Student: The target is thioredoxin: MKFEQPDDIQLDGLAERLDGLEETWGNALEKNLIEMNLDPNLKHSVIFIDNLETRVFCCEECDHWRRVEIRVYNEIADRKMCEDCDENY

The starting antibody Fv, with heavy (HC) and light (LC) chains each numbered sequentially, is: VH: QVQLLESGAELARPGASVKLSCKASGYTFTYYAMQWVRQRPGQGLEWIGAIIPKIGKIRYSQKFKGKATLTADTSSSTASMQLSSLASEDSAVYYCARGYGYPDYWGQGTSVTVSS VL: DIQMTQSPSSLSASLGGKVTITCKANQDLYNNIAWYQHKPGKGPRLLIYYASKLASGISSRFSGSGSGRDYSFSISNLEPEDAATYYCLQLVSYPLTFGGGTKLEIK

Here is the predicted structure of the unmutated complex.
Amino acid sequence: MKFEQPDDIQLDGLAERLDGLEETWGNALEKNLIEMNLDPNLKHSVIFIDNLETRVFCCEECDHWRRVEIRVYNEIADRKMCEDCDENY
Amino acid sequence: QVQLLESGAELARPGASVKLSCKASGYTFTYYAMQWVRQRPGQGLEWIGAIIPKIGKIRYSQKFKGKATLTADTSSSTASMQLSSLASEDSAVYYCARGYGYPDYWGQGTSVTVSS
Amino acid sequence: DIQMTQSPSSLSASLGGKVTITCKANQDLYNNIAWYQHKPGKGPRLLIYYASKLASGISSRFSGSGSGRDYSFSISNLEPEDAATYYCLQLVSYPLTFGGGTKLEIK
């Protein structure tokens, strides 16, 4: 089965599927790539991931996928997280 | 159908700047990243950087930071690269290529010659 | 940076023969490697993506295989137009890096 490179619309669709999930980064991404008939090798493709992360990210504190608009850098933990987790510091 | 048309050959003096362009057609320009690669005479291919045209996000190879400046104009579907402070080692053929993962379509190349 | 060691740097082969080119990375690529054909005066041409997948419009005489750090690319039933320089490209880490290239001559 051949997978083509996703376009911007498919990236938006993948971000929509990921937003709100409570799953580890690798498992959520691989599962949803496969369900969209996209190549799971994309989870290791640096330019693709960089582009996806303009839309969503997986919070390193709670493993919740969130929109990037609520992403913050926490100085105490020295990493990015969602606003909800940041409030616990 | 997908085409990347690069600007014409450039002859420049040391210390000058040039701006190379890459006009996309046959696809929606904002749907894909644009990458830049060069080949110096007798050398292999070198990755320079990439830009995401929709939002202007850029990544550079460390070797080309300060040398190359990537831009994209979504209204004209054109990606551009400015090379500054040209030296003889900047003489090369420069390619644009489209793709989020792997470069799939490439321009024909723009030759830049820096003469002393 | 990921180093891509491509071998051999050049080779000659006969029409109708088969050649194999290798790329070894200094870390796992998870099949995130592509292979390109490059002829003077033209842009590179994508042949193989994600280690083993044939690009659209590319002859099945081209193939790719491998995993981990070790990848191979082959051309069977060599034709005169296969004379070119071939490159691998890793897609895992910035900066993207090419192998050193393999110049193929058809004798």

Tutor: Every structure and outcome here is a prediction, and none rests on a measurement.

Student: How does HC Y100→F with LC Y30→R rate for affinity: positive, negative or null?

Tutor: Null, most likely, so the start remains the working design. HC Y100 lies against target L11, F48 and N51 and hydrogen-bonds to N51. Phenylalanine lacks its hydroxyl and, in a different pose, rests on target D7 and D8. LC R30 trades target H44 for F3 and a salt bridge with D39, so gains may offset losses.

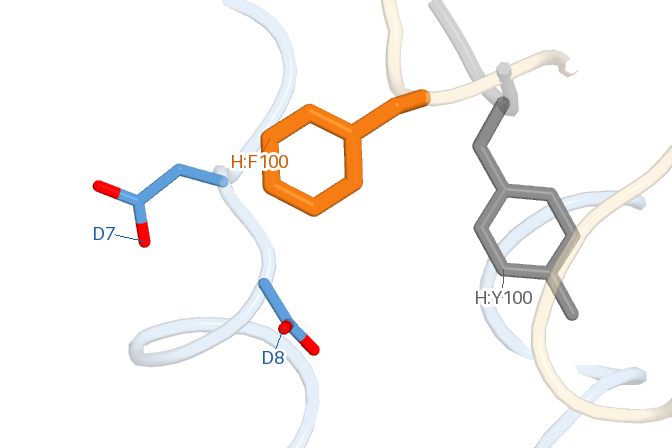
HC Y100→F near target D7 and D8, with the old binder laid onto the new pose (old side chain gray, new orange, target residues blue). Dashes in these pictures mark polar contacts in a single prediction; only those that persist from model to model count as bonds in the text.

Student: Would a mutant with HC D104→S, LC N32→D and LC Y50→W be preferred over the working design?

Tutor: No, it is predicted to bind far worse, with no reliable pose. Originally HC D104 hydrogen-bonds to target Q5, LC N32 bonds to target N41 and S45, and LC Y50 covers target D39, N41 and L42. Aspartate cannot donate hydrogen bonds as asparagine does, and tryptophan may crowd the site, but their effects cannot be separated.

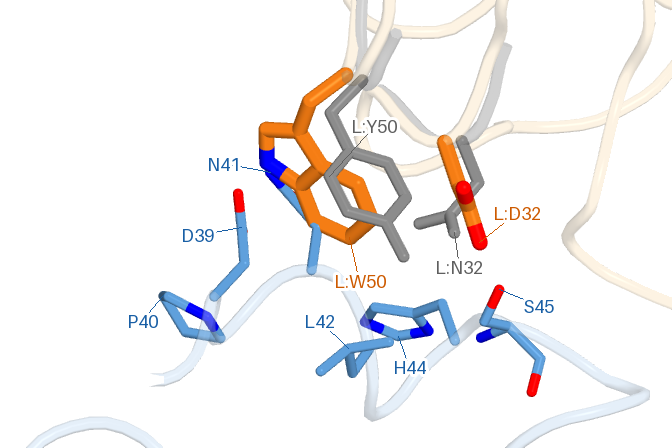
LC Y50→W and N32→D laid onto the earlier pose, near target D39, N41, L42 and S45.

Student: Should HC I55→Y and LC Y50→H be carried forward?

Tutor: No, they seem to undermine predicted binding severely. HC Y55 keeps target T54 and adds R55, but LC H50 only grazes target D39 and L42, and the salt bridge from LC K53 to target D39 disappears. The smaller ring may cover this patch too poorly, though neither edit is tested alone.

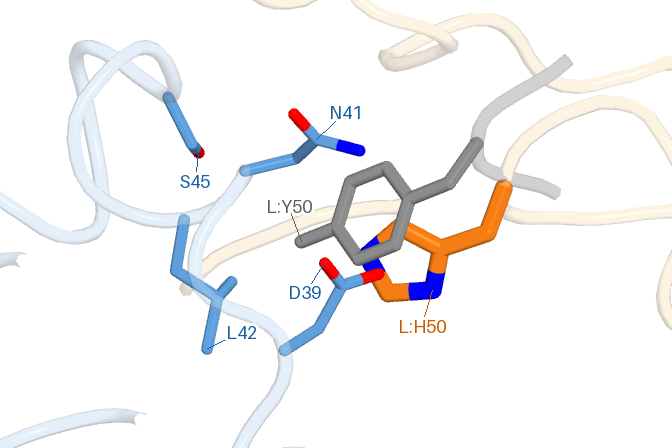
LC Y50→H near target D39, N41, L42 and S45.

Student: Is binding diminished by LC L96→I?

Tutor: Yes, predicted binding is diminished. Both side chains at this CDR-L3 position pack against target I47, so the contacts do not explain it. Isoleucine branches closer to the backbone and may fit less comfortably.

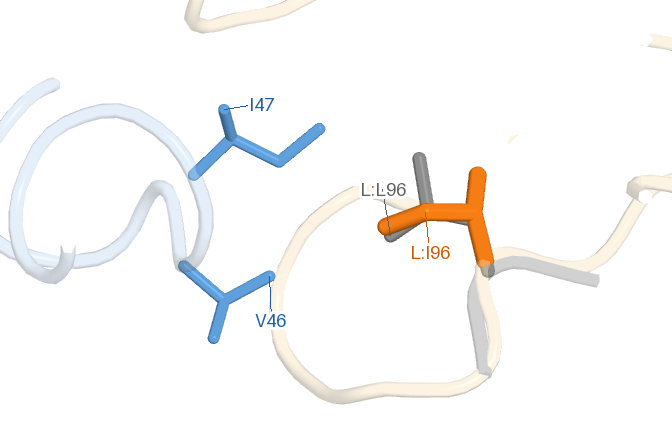
LC L96→I beside target V46 and I47.

Student: How would you rate HC I52→W with LC Y30→T?

Tutor: Strongly negative, most likely, and the model cannot place the antibody with confidence. HC I52 in CDR-H2 sits against target N51, where tryptophan may be too bulky. Threonine may also be too short to reach target H44 as LC Y30 does.

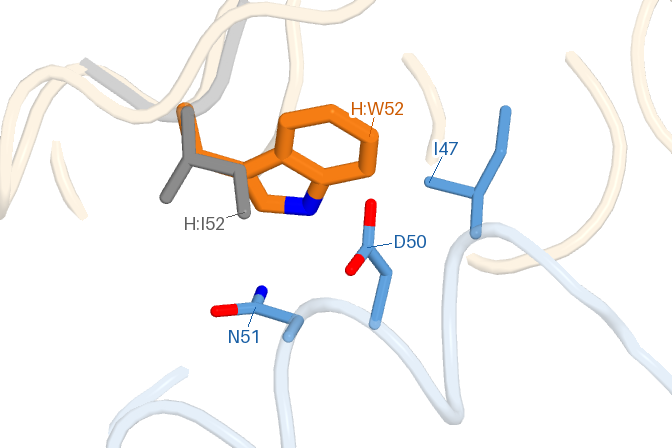
HC I52→W laid onto the earlier pose, near target I47, D50 and N51.

Student: Would HC Y32→N, Q35→D and Y102→D together engage the target better?

Tutor: No, the working design is expected to bind far better, and the mutant has no dependable pose. The original residues lie against target D7, I47 and Q5, respectively. Two rings are lost and two negative charges arrive facing an acidic target, one beside hydrophobic I47, which plausibly adds repulsion and a cost for burying charge.

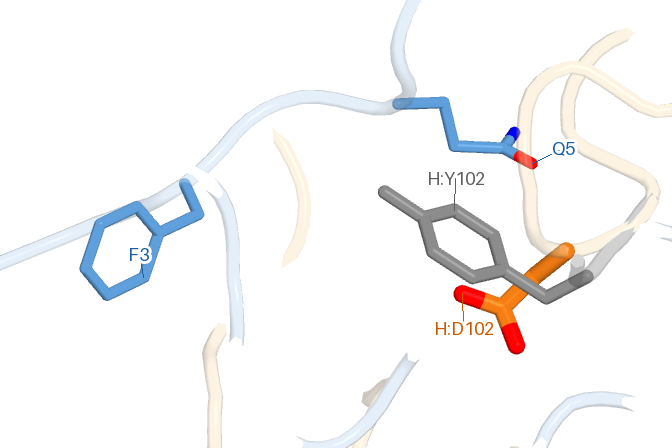
HC Y102→D laid onto the earlier pose, near target F3 and Q5.

Student: Should we adopt HC T30→V, LC K53→L and LC Y94→F?

Tutor: No, predicted binding falls sharply and the pose becomes uncertain. HC T30 only brushes target D8, but LC K53 forms a salt bridge with target D39 and LC Y94 hydrogen-bonds to target D50. Their nonpolar replacements can make neither bond, although the blame cannot be assigned to one edit.

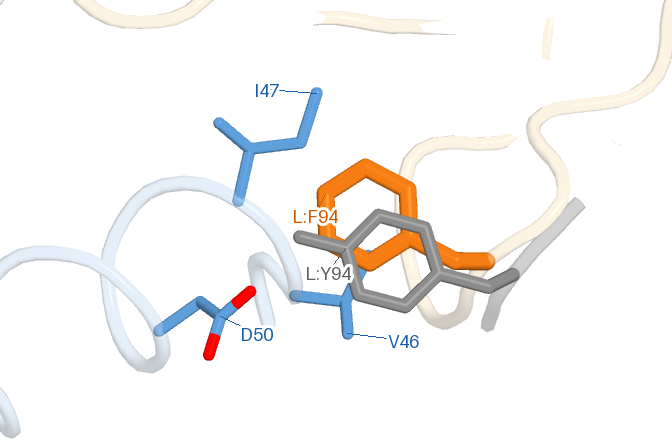
LC Y94→F laid onto the earlier pose, near target V46, I47 and D50.

Student: Does binding suffer with HC G56→N and G101→K?

Tutor: No, it is predicted to improve, and this becomes the working design. In CDR-H3, HC K101 keeps glycine's backbone hydrogen bond to target Q5 and adds packing against it, while bringing positive charge to an acidic region. HC position 56 makes no lasting contact either way. The pose also shifts, moving HC Y31 from target D7 and D8 to R55, so lysine's own contribution is uncertain.

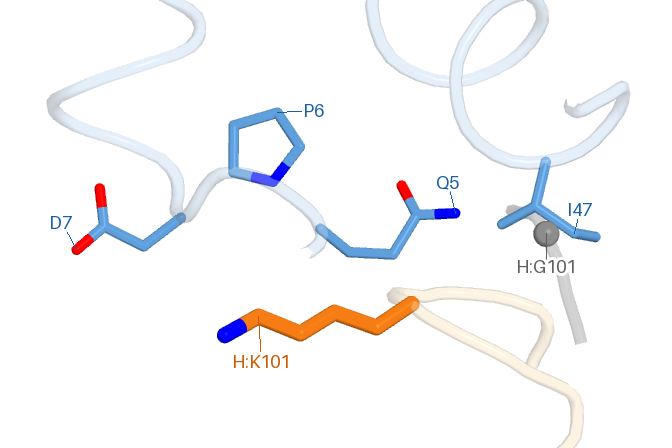
HC G101→K near target Q5, P6, D7 and I47, with the old binder laid onto the new pose.

Student: What is your rating for LC N32→L, L91→I and L96→F?

Tutor: Very negative, most likely, with no trustworthy pose. LC N32 now hydrogen-bonds to the backbone of target H44, which a leucine side chain cannot do. LC L91 bonds backbone to backbone with target V46 and packs against I47, and LC L96 lightly touches target V46. Reshaping all three may spoil the fit along this short helical stretch.

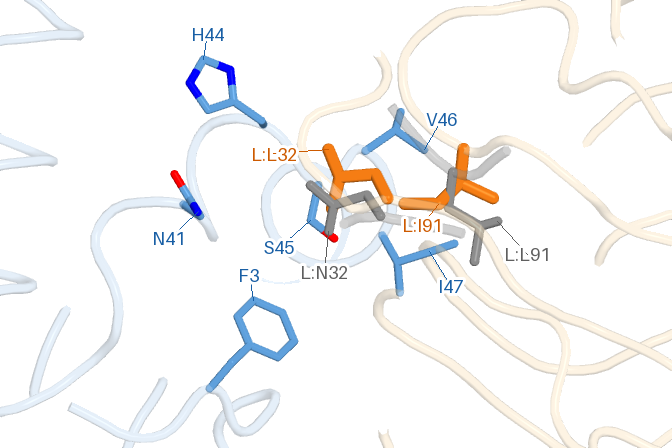
LC N32→L and L91→I laid onto the earlier pose, near target H44, S45, V46 and I47.

Student: Would the mutant with HC G99→N, HC K101→F and LC S93→A be preferred?

Tutor: No, neither it nor the working design is predicted to bind better. HC N99 packs against target I47, which glycine only skims, and HC F101 exchanges target Q5 for P6, D7, L11 and F48. LC position 93 stays marginal. The new hydrophobic packing may just balance lost contacts, including the bond from LC N32 to target H44.

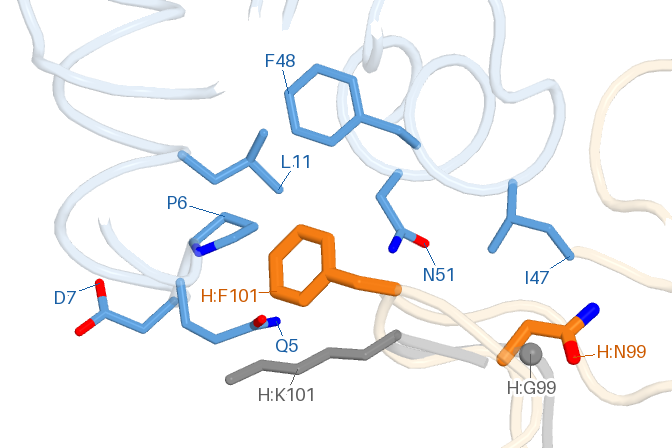
HC K101→F and G99→N near target Q5, P6, D7, L11, I47 and F48.

Student: Should HC K57→Q, HC P103→Y and LC K53→N be taken forward?

Tutor: Yes, they seem to boost predicted binding, and they join the working design. HC Y103 packs against target I47, which proline scarcely reaches. LC position 53 goes from leaning on target F3 to hydrogen-bonding with its backbone and packing against target K2. These gains may outweigh the salt bridge that HC position 57 loses with target E53, but no edit earns the credit alone.

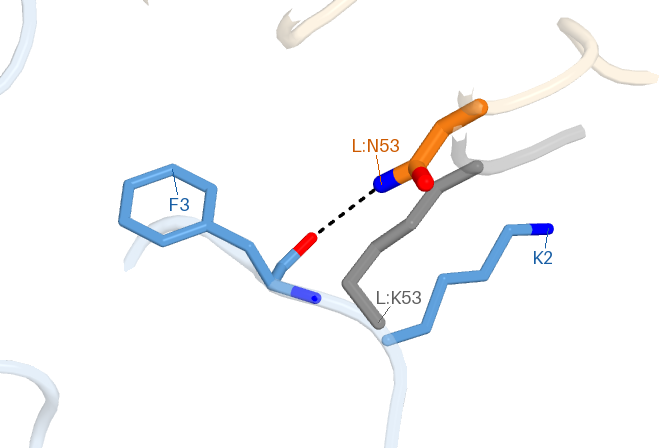
LC K53→N beside target K2 and F3.

Student: Is binding weakened by LC L91→E with V92→N?

Tutor: No, it is computed to be about the same, and the working design stands. LC E91 loses packing against target V46 but keeps the backbone hydrogen bond, which needs no particular side chain. LC N92 turns a faint contact into a hydrogen bond with the backbone of target H44, perhaps compensating.

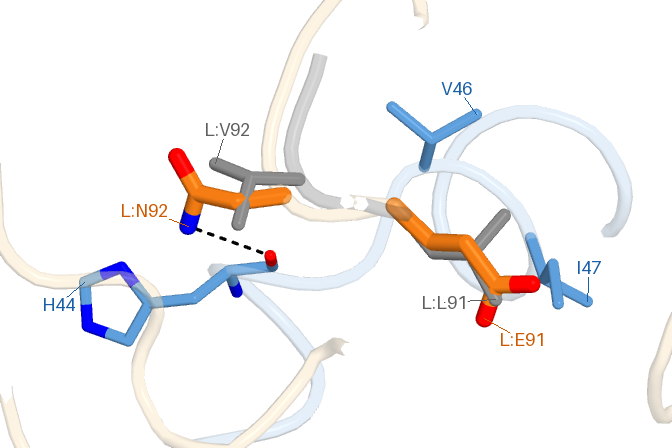
LC L91→E and V92→N near target H44, V46 and I47.

Student: How do HC Y102→T, HC Y103→I and LC Y94→F rate?

Tutor: Null, most likely. HC position 102 stays peripheral, and HC I103 loses most of tyrosine's contact with target I47. LC F94 keeps target V46 but gives up the hydrogen bond to D50, which gains a salt bridge with HC R59. The hydroxyl therefore looks dispensable here, so its loss may not explain the earlier drop involving LC Y94→F.

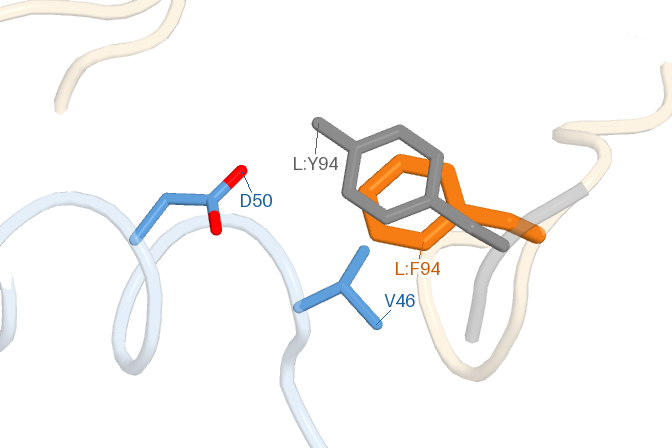
LC Y94→F beside target V46 and D50.

Student: Would HC K101→R, LC Y30→R and LC Y94→Q beat the working design?

Tutor: No, they are predicted to bind far worse, with no convincing pose. The original residues pack against target Q5 and D7, H44, and V46 and D50, respectively. LC Y30→R is tolerated in an earlier combination, so suspicion leans toward the lost ring at LC 94 or arginine's broader tip at HC 101, without settling on either.

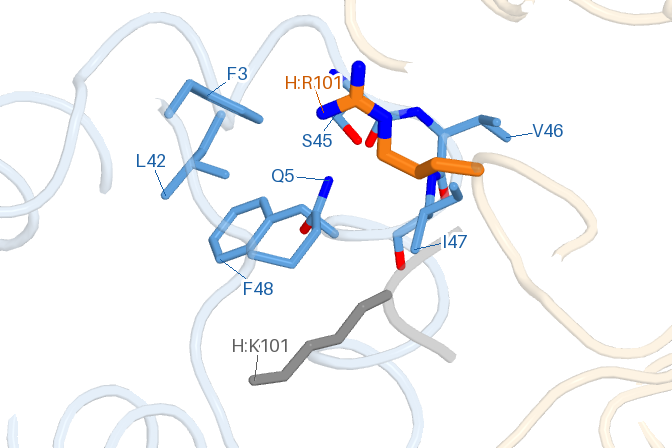
HC K101→R laid onto the earlier pose, near target Q5, L42, I47 and F48.

Student: Should HC Y32→Q and Y103→N go in?

Tutor: They are optional, since predicted binding seems unaffected, and they stay out. HC Q32 loses tyrosine's contacts with target D8 and N51, and HC N103 hardly reaches target I47. HC Y100 rearranges to hydrogen-bond with the target D8 side chain and pack against N51, which may make up the difference.

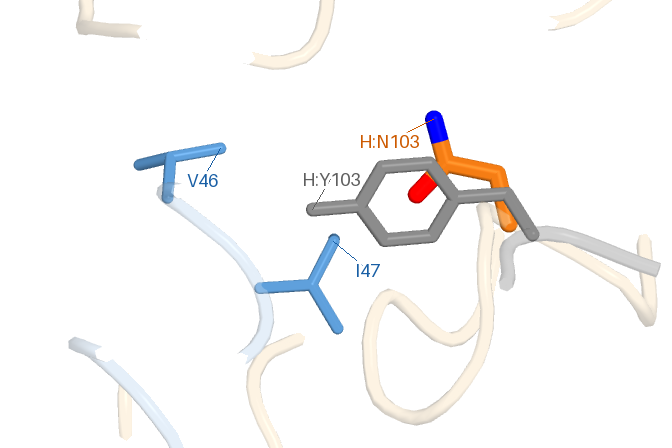
HC Y103→N beside target V46 and I47.

Student: Is binding reduced by HC Y102→A?

Tutor: No, it is predicted to be enhanced, giving a new working design. The tyrosine only grazes target E4 and I47, so little is sacrificed. With alanine there, neighbouring HC K101 gains a salt bridge with target E4, and some contacts farther away rearrange. Removing the ring may give the lysine room to reach that acid.

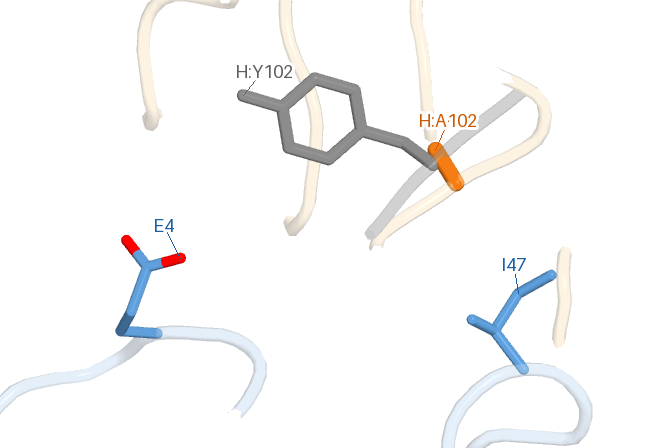
HC Y102→A near target E4 and I47.

Student: Where does HC G99→L rate?

Tutor: Negative, most likely. Leucine adds packing against target I47, but HC Y31 and K54 each lose a contact with target T54, and HC Y100 leaves target D7, despite some new hydrogen bonds elsewhere. Asparagine is tolerated here in combination, so leucine's greater bulk may be what disturbs the fit.

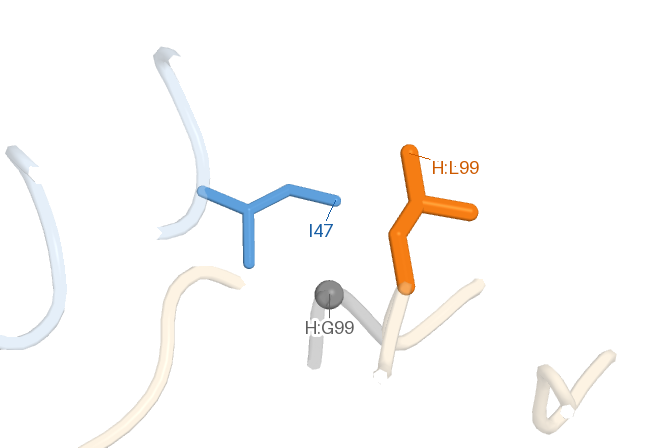
HC G99→L beside target I47, with the old binder laid onto the new pose.

Student: Which design is best overall, and what does this target want?

Tutor: The best carries HC G56→N, K57→Q, G101→K, Y102→A and P103→Y, plus LC K53→N. It has a confidently modelled interface and is predicted to bind far better than the start: VH: QVQLLESGAELARPGASVKLSCKASGYTFTYYAMQWVRQRPGQGLEWIGAIIPKINQIRYSQKFKGKATLTADTSSSTASMQLSSLASEDSAVYYCARGYKAYDYWGQGTSVTVSS VL: DIQMTQSPSSLSASLGGKVTITCKANQDLYNNIAWYQHKPGKGPRLLIYYASNLASGISSRFSGSGSGRDYSFSISNLEPEDAATYYCLQLVSYPLTFGGGTKLEIK

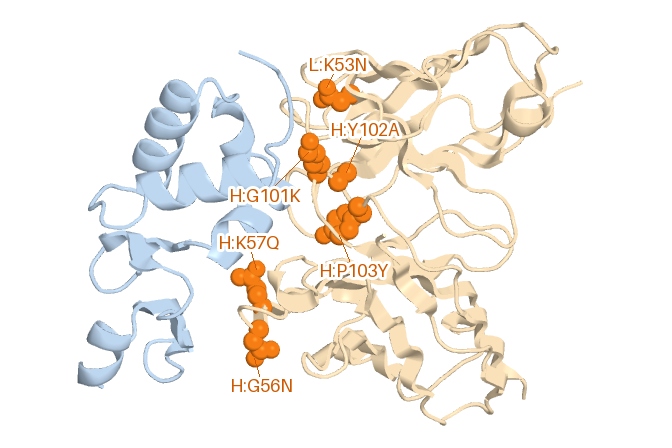
The final complex, with the target pale blue, the binder pale orange and side chains that differ from the start as orange spheres.

Tutor: Along the target's acidic N-terminal stretch, the predictions favor lysine at HC 101 for E4, a small neighbour at HC 102, tyrosine at HC 100 for D7 and D8, and asparagine at LC 53 for the F3 backbone. They favor keeping LC Y50 over target D39 and L42, and polar LC N32 at target S45.

Target V46 and I47 suit a backbone bond from LC 91, an aromatic ring at LC 94 and leucine at LC 96. Tyrosine at HC 103 also covers target I47 but appears replaceable.

The clearest things to avoid are leucine at HC 99 and isoleucine at LC 96, each unfavorable alone. Tryptophan at HC 52 or LC 50, histidine at LC 50 and added aspartates are disfavored only in combinations, so those warnings are less certain.